Designing a nanobody against a bacterial antitoxin domain

An arginine projects from a helix at the site considered here, with a glutamate and a lysine nearby. The target is a bacterial antitoxin protein containing an Xre/MbcA/ParS-like toxin-binding domain, and the binder is a nanobody. All structures and binding outcomes here are computational estimates, and none has been measured.

Target sequence: MSALLTEAQRVHDARHLSDRLIAEATGAAPSTARDWLAGRSVPTGSRADRLIELVEITDRLARVMDPEYIPIWLSRPLEVLDDDKPIERLAQGDYRSVAQLIGEIEYGVT

Starting nanobody: QVQLVESGGGLVQAGGSLRLSCAASGSISDIEYMGWYRQAPGKQRELVAAIADGGAIYYADSVKGRFTLSRDNAKNTVYLQMNSLKPEDTAVYYCNVVDDSDYWGQGTQVTVSS

Co-folded model of the target and the binder:
């Protein structure tokens, strides 16, 4: 089994992201994300790249907040993101703005 | 369009209990989370408890063990059971429901007297 599928399962099981939230972050349909989680298919191309970045983002979030809060934080419109949700920024490929915000949380700036 | 109906606030003595409810009605997409914020005079609004679409429930440290959030998916309703209330829980409590959009209730006053 692909290491990437193992990471998707960890995001779902340990970071509490629903199949719908994983799908949103990667630009896939929810049914496609469910196929990944069941091992029926493997993400490729930009979807694989986005999943890798989602894994990294959720790993960093788990260091600074309760795991149960992660899906809620990702879904919150944030003023510092011009009222976009972090998950929307990830869906657009703007991982840098989300990573910068996490860095500010890690160092107590925000 | 979505409407939120909050109820259950009021005045209670310290150590008492209240149960807040918030019913969401109207044309609701897939809900990302539902929950409760509160704002005391002169303070910023803070998240008290929320439940994500996958079922994970978050509680602020200040309310863990005293407050319980539950959801009735058939009615798009969340409940906040608040036990062992303290004067510092005094605030306006706002229901928040997020789908594609961000919806807020009108707020319900909770006042805990010593």
């Amino acid at each position: 089994m692909s290491a990437l599928l193992t990471e998707a399962q960890r995001v779902h099981d340990a970071r509490h992201l629903s199949d719908r939230l994983i799908a949103e972050a990667t630009g896939a349909a929810p049914s496609t994300a469910r196929d990944w989680l069941a091992g029926r298919s493997v993400p490729t191309g930009s979807r694989a790249d986005r999943l890798i970045e989602l894994v990294e983002i959720t790993d960093r979030l788990a260091r600074v907040m309760d795991p149960e809060y992660i899906p809620i934080w990702l879904s919150r419109p944030l003023e510092v993101l011009d009222d976009d949700k972090p998950i929307e920024r990830l869906a657009q490929g703007d991982y840098r703005s989300v990573a910068q915000l996490i860095g500010e949380i890690e160092y107590g700036v925000t | 369009q979505v409407q939120l109906v909050e109820s259950g606030g009021g005045l209670v003595q310290a150590g008492g209990s209240l149960r807040l409810s918030c019913a969401a009605s109207g044309s609701i997409s897939d809900i990302e989370y539902m929950g409760w914020y509160r704002q005391a005079p002169g303070k910023q609004r803070e998240l008290v408890a929320a439940i994500a679409d996958g079922g994970a429930i978050y509680y602020a440290d200040s309310v863990k063990g005293r407050f319980t959030l539950s959801r009735d998916n058939a009615k798009n309703t969340v409940y906040l059971q608040m036990n062992s209330l303290k004067p510092e829980d005094t605030a306006v409590y706002y229901c928040n429901v997020v789908d594609d959009s961000d919806y807020w209730g009108q707020g319900t006053q909770v006042t805990v007297s010593s």

Numbering runs sequentially along each chain, without an antibody numbering scheme. Each trial makes one substitution in the best design so far and is compared with that design.

Q: The nanobody's Asp102, in CDR3, rests against target Pro77. What does D102W do?

A: It is expected to hurt badly and is dropped. No reliable binding arrangement emerges. The large indole ring may not fit, or the lost charge may matter.

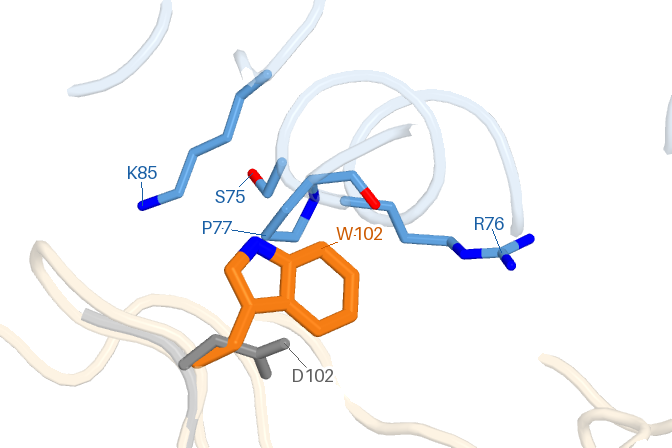
D102W overlaid near target Arg76, Pro77 and Lys85, with the old side chain gray, the new one orange and target residues blue. Throughout, dashed lines are the polar contacts of just the one model drawn; the description keeps to bonds found in a majority of the models.

Q: Asp99, also in CDR3, makes a backbone hydrogen bond with target Lys85. How does D99Q fare?

A: The modelled interaction gets stronger, and Gln99 is kept. The backbone bond persists, and the nanobody's Val98 now meets target Pro77. The loop may settle more snugly with a neutral side chain here.

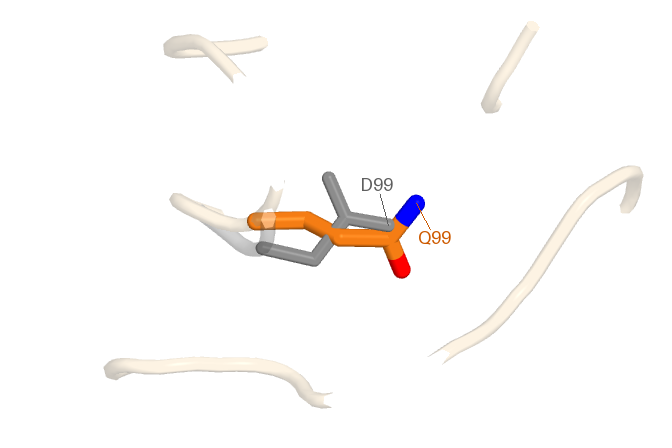
D99Q, with no target residue near enough to draw.

Q: Ala56 in CDR2 lies against target His16 and Glu68. What follows from A56K?

A: The variant is predicted to bind much worse, so alanine stays. The complex cannot be modelled with confidence. Lysine could in principle pair with Glu68, but its long chain may need more room than this spot offers.

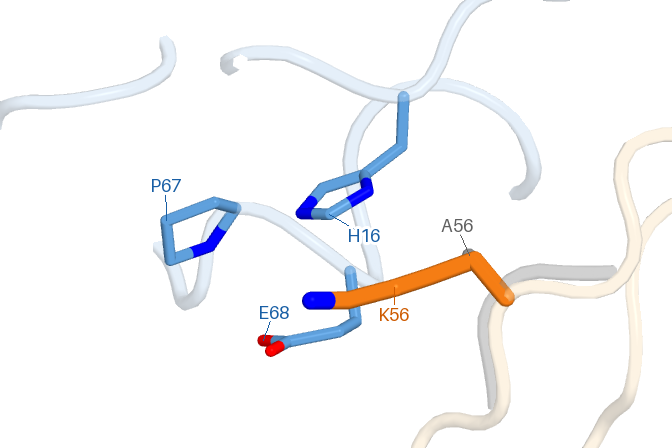
A56K overlaid near target His16, Pro67 and Glu68.

Q: Glu32 in CDR1 forms salt bridges with target Arg20 and Lys85, touches Ser75 and sits near the like-charged Glu24. What is the effect of E32Y?

A: It is expected to enhance affinity and is carried forward. Tyrosine contacts target Arg20, Leu21, Glu24, Ser75, Lys85 and Ile87, and hydrogen bonds to Glu24. The nanobody's Asp30 and Asp100 gain backbone hydrogen bonds with Arg20 and Lys85 respectively, while its Asp53 loses some packing against Arg20. The ring's broad contact probably makes up for the lost salt bridges.

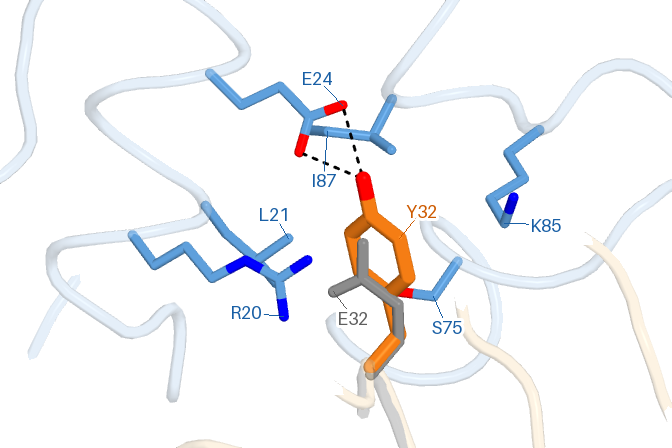
E32Y among target Arg20, Leu21, Glu24, Ser75, Lys85 and Ile87.

Q: Tyr33 in CDR1 lies across target Ile72, Ser75 and Arg76. How does Y33E compare?

A: It scores far below the best design so far and is discarded. Glu33 finds no consistent partner, and the nanobody shifts, losing its Tyr32 contact with target Ile87 and its Lys64 salt bridge with target Asp66. A carboxylate seems a poor replacement for a ring covering Ile72, even with Arg76 nearby.

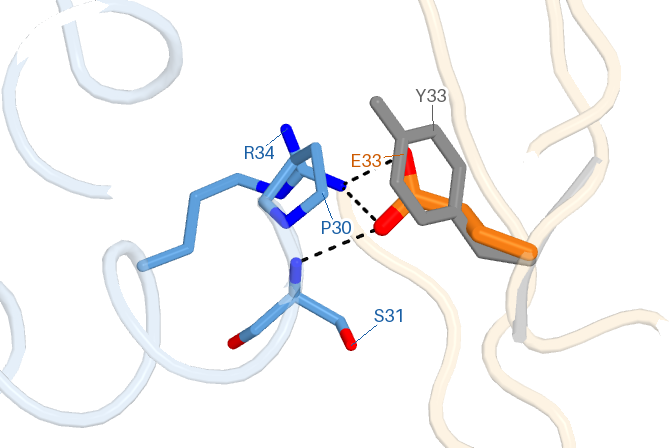
An overlay of Y33E with target Pro30, Ser31 and Arg34.

Q: Back in CDR3, where Asp102 touches target Pro77, what comes of D102V?

A: A large drop in affinity is predicted, and aspartate remains. The nanobody docks differently, with Val102 against target Glu104 and Ile105. Valine is far smaller than tryptophan, so bulk alone is an unlikely cause. The charge or polarity of aspartate may count, although its contact with Pro77 does not show why.

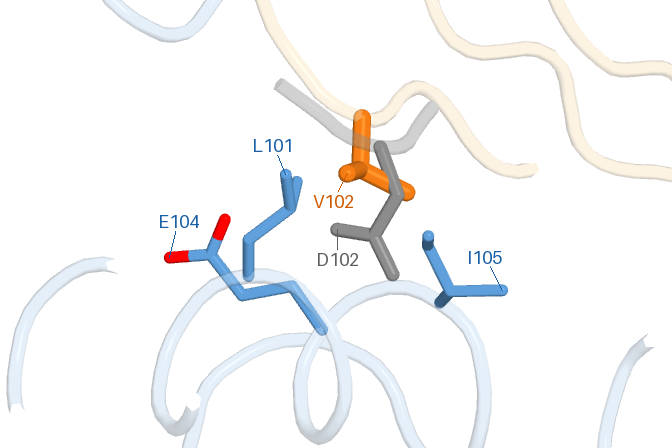
An overlay of D102V with target Leu101, Glu104 and Ile105.

Q: Gly54 in CDR2 only grazes target Ser18. What happens with G54S?

A: This substitution is expected to help, and it joins the design. Ser54 sits against Ser18 and hydrogen bonds to the backbone of target His16, though the nanobody's Tyr32 loses touch with Ile87. A small hydroxyl side chain apparently reaches the target loop without crowding it.

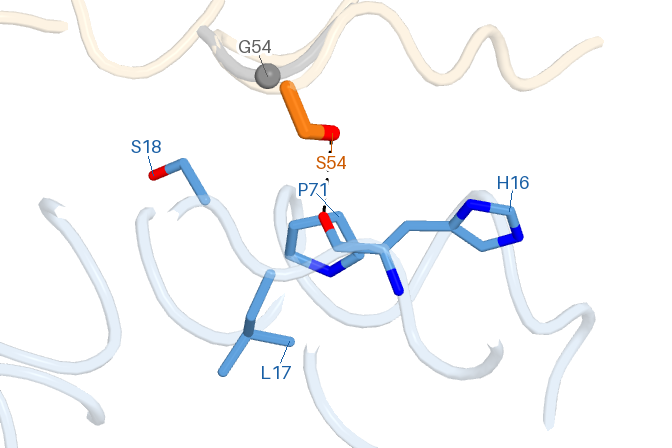
G54S beside target His16, Leu17, Ser18 and Pro71.

Q: Asp53 in CDR2 hydrogen bonds to target Ser18 and forms a salt bridge with Arg20. What does D53S bring?

A: The modelled interaction gets much weaker, and the variant is set aside. It yields no dependable placement on the target. Serine can hydrogen bond but offers Arg20 no negative charge, which is probably the important loss.

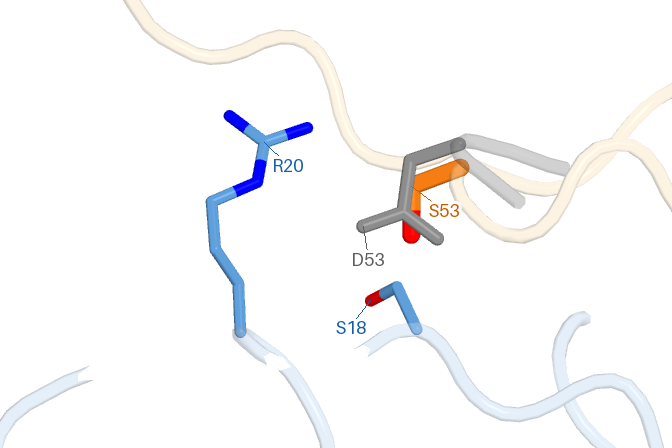
D53S overlaid near target Ser18 and Arg20.

Q: Tyr32 in CDR1 now contacts target Leu21, Glu24, Ser75 and Lys85, with a hydrogen bond to Glu24. Where does Y32D rank?

A: Predicted binding is about unchanged, so tyrosine stays. Asp32 touches Ser75 and forms salt bridges with Arg20 and Lys85, but lies near Glu24, and the nanobody's Asp100 loses its backbone bond with Lys85. Charge pairing seems able to stand in for ring packing. The contacts do not explain why aspartate matches tyrosine when glutamate, in an earlier design, did not.

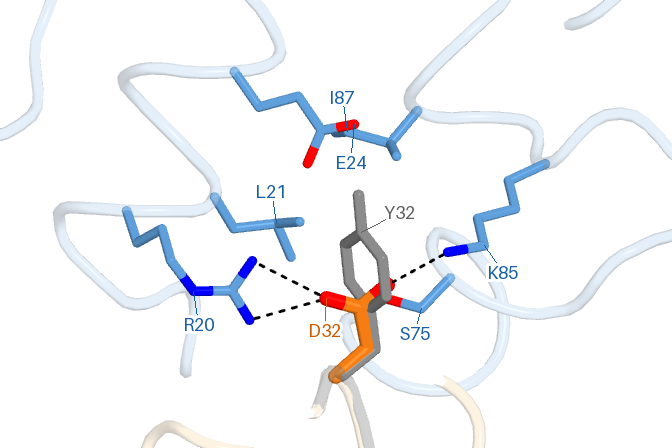
Y32D among target Arg20, Leu21, Glu24, Ser75, Lys85 and Ile87.

Q: With Tyr32 still against target Leu21, Glu24, Ser75 and Lys85, what does Y32A do?

A: It is expected to reduce affinity sharply and is not kept. Alanine just brushes Ser75, the nanobody shifts, and its Asp100 again loses the bond with Lys85. A methyl group presumably supplies too little surface, and it has no charge to compensate.

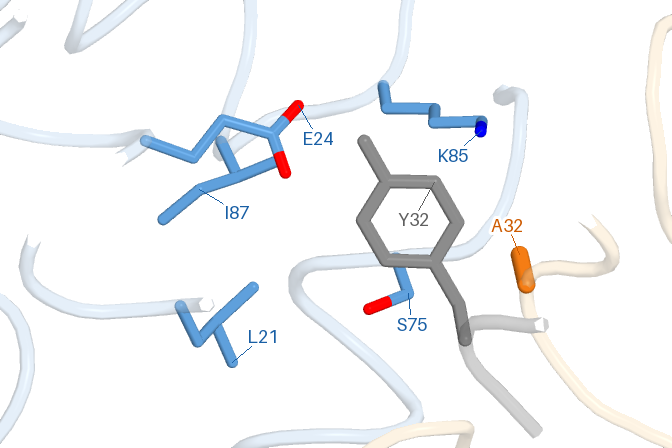
Y32A with target Leu21, Glu24, Ser75, Lys85 and Ile87.

Q: Asp53 in CDR2 engages target Ser18 and Arg20. How does D53T turn out?

A: This variant is predicted to bind far worse, leaving aspartate in place. The nanobody takes up another orientation, in which Thr53 hydrogen bonds to target Asp49. As with serine, a hydroxyl appears unable to replace the salt bridge to Arg20.

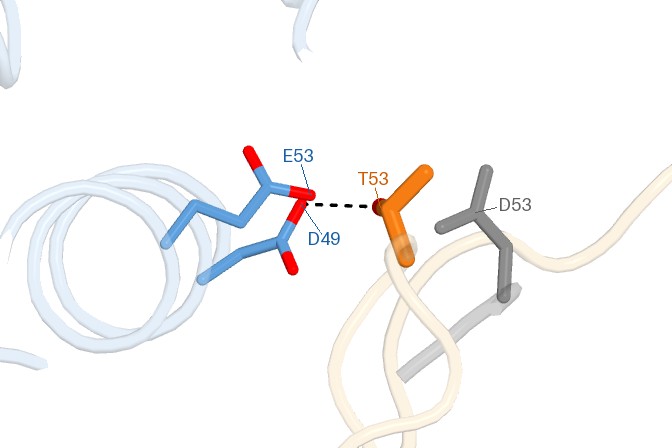
An overlay of D53T with target Asp49 and Glu53.

Q: What results from Y32Q, at the CDR1 tyrosine that meets target Leu21, Glu24, Ser75 and Lys85?

A: It scores far below the tyrosine design and is dropped. The binding mode changes, leaving Gln32 in faint contact with target Asp49. Glutamine resembles glutamate in shape, which suggests that without a ring this position needs a negative charge.

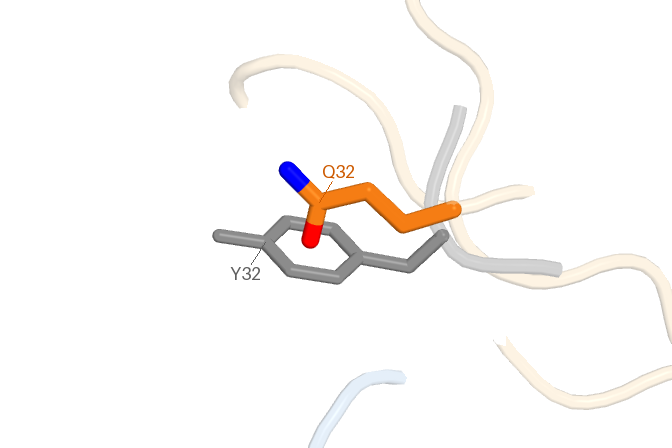
An overlay of Y32Q, with no target residue near enough to draw.

Q: Ala50 in CDR2 sits against target Ile72. What is the outcome of A50W?

A: The modelled interaction weakens greatly, so alanine is retained. The nanobody binds in a different arrangement, with Trp50 against target Gly27 and Ala91. The original interface probably has no room for an indole beside Ile72.

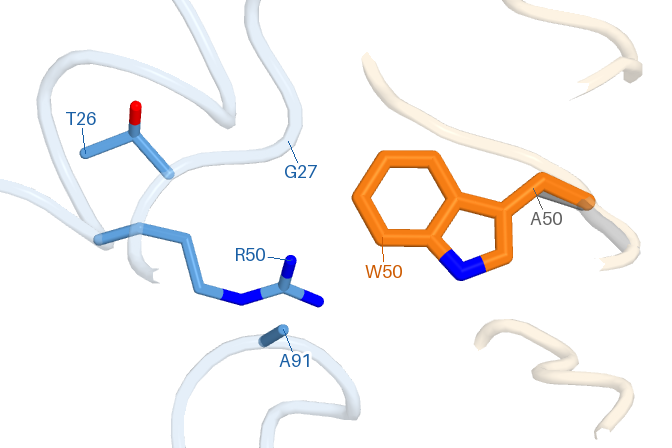
An overlay of A50W with target Thr26, Gly27, Arg50 and Ala91.

Q: Ala52 in CDR2 touches target Pro71. How does A52L fare?

A: It is expected to hurt considerably and is discarded. Leu52 reaches both Pro71 and Ile72, and the nanobody's Leu47 and Tyr58 also meet Ile72, while its Ala56 loses target Glu68. The added contacts do not account for the result, though the extra bulk may disturb a close fit.

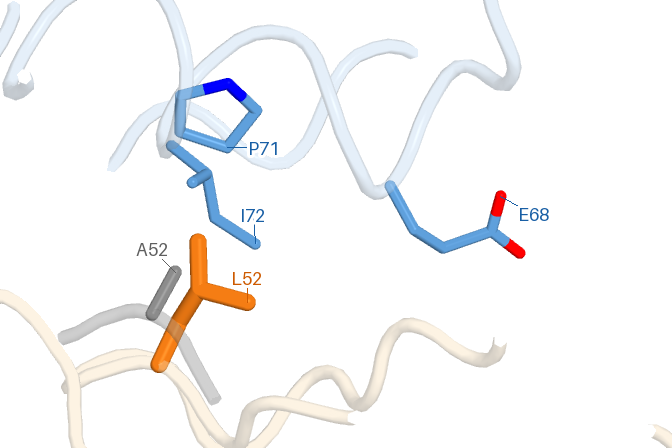
A52L beside target Glu68, Pro71 and Ile72.

Q: Tyr33 in CDR1 covers target Ile72, Ser75 and Arg76. What follows from Y33D?

A: Much weaker binding is predicted, and tyrosine stays. No trustworthy model of the complex results. Like glutamate, aspartate probably fails to cover the nonpolar surface beneath the ring.

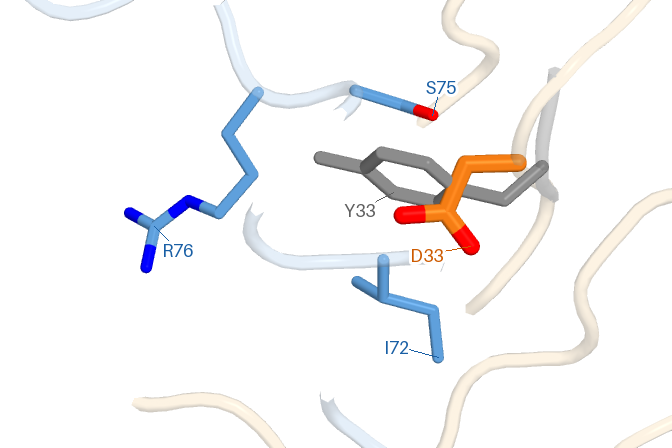
Y33D overlaid near target Ile72, Ser75 and Arg76.

Q: Asp30 in CDR1 lies against target Arg20 and forms a salt bridge with it. What is the effect of D30R?

A: It is expected to reduce affinity steeply and is not adopted. The nanobody has no convincing position on the target. Reversing the charge likely turns attraction to Arg20 into repulsion.

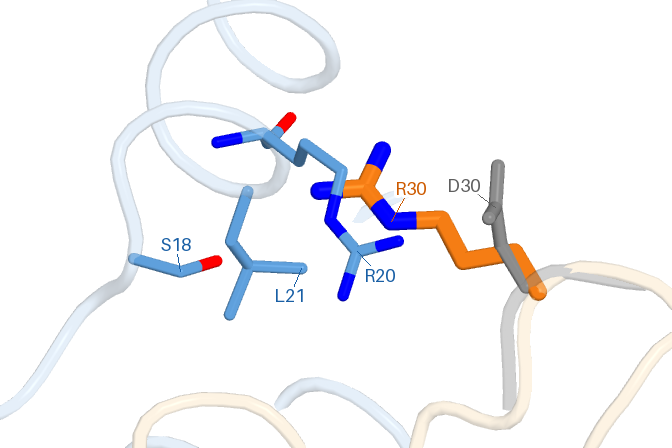
D30R overlaid near target Ser18, Arg20 and Leu21.

Q: How does Y33L compare, replacing the CDR1 ring that rests on target Ile72, Ser75 and Arg76?

A: It scores far below the best design so far and is left out. Leucine touches the same residues, but the nanobody shifts. Its framework Leu47 loses target Tyr69, and its Tyr58 loses Asp66 and Glu68. Hydrophobicity alone seems insufficient, and tyrosine's flat shape may help seat the wider interface.

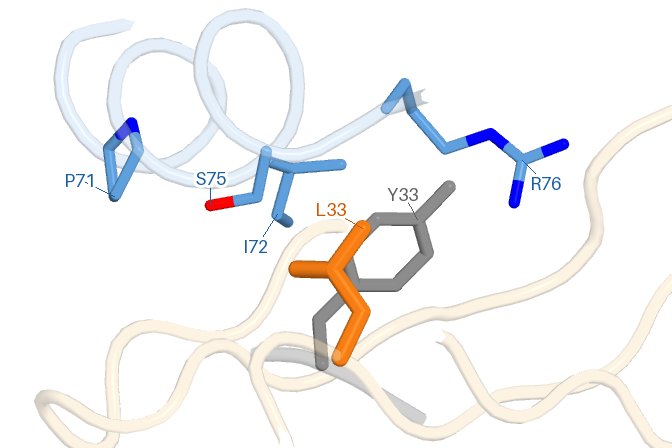
Y33L with target Pro71, Ile72, Ser75 and Arg76.

The best design overall carries E32Y, G54S and D99Q. It is predicted to bind far better than the starting nanobody, and its interface is modelled with confidence.

Final nanobody: QVQLVESGGGLVQAGGSLRLSCAASGSISDIYYMGWYRQAPGKQRELVAAIADSGAIYYADSVKGRFTLSRDNAKNTVYLQMNSLKPEDTAVYYCNVVQDSDYWGQGTQVTVSS

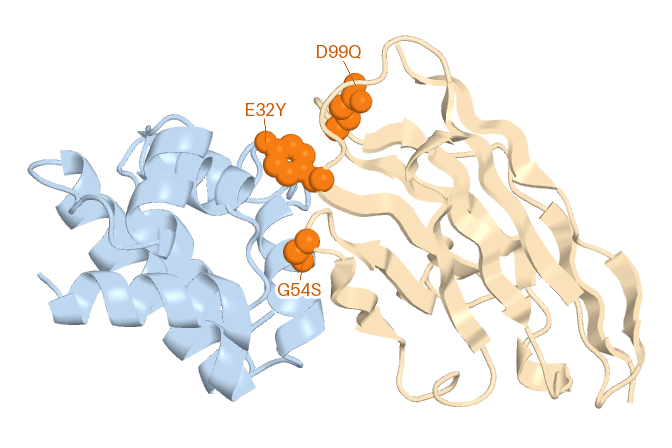
The whole final complex, with the target pale blue, the nanobody pale orange and the side chains that differ from the start as orange spheres.

For this target, the predictions favor aspartates at nanobody positions 30 and 53 to pair with target Arg20, and tyrosine at 33 to cover target Ile72, Ser75 and Arg76. Position 32 takes either a tyrosine that packs near target Leu21 and bonds to Glu24, or an aspartate that bridges Arg20 and Lys85. In CDR2, they favor small residues: alanine at 50, 52 and 56, and serine at 54 to reach the backbone of target His16. In CDR3, glutamine at 99 and aspartate at 102 are preferred, beside target Lys85 and Pro77. The nanobody's Leu47, Tyr58 and Lys64 extend the interface around target Asp66 and Tyr69, but were not varied.

The predictions argue against removing or reversing the negative charges facing Arg20, replacing the ring at 33 with an acid or leucine, and putting alanine or glutamine at 32. They also disfavor hydrophobic residues at 102 and large side chains in place of the CDR2 alanines.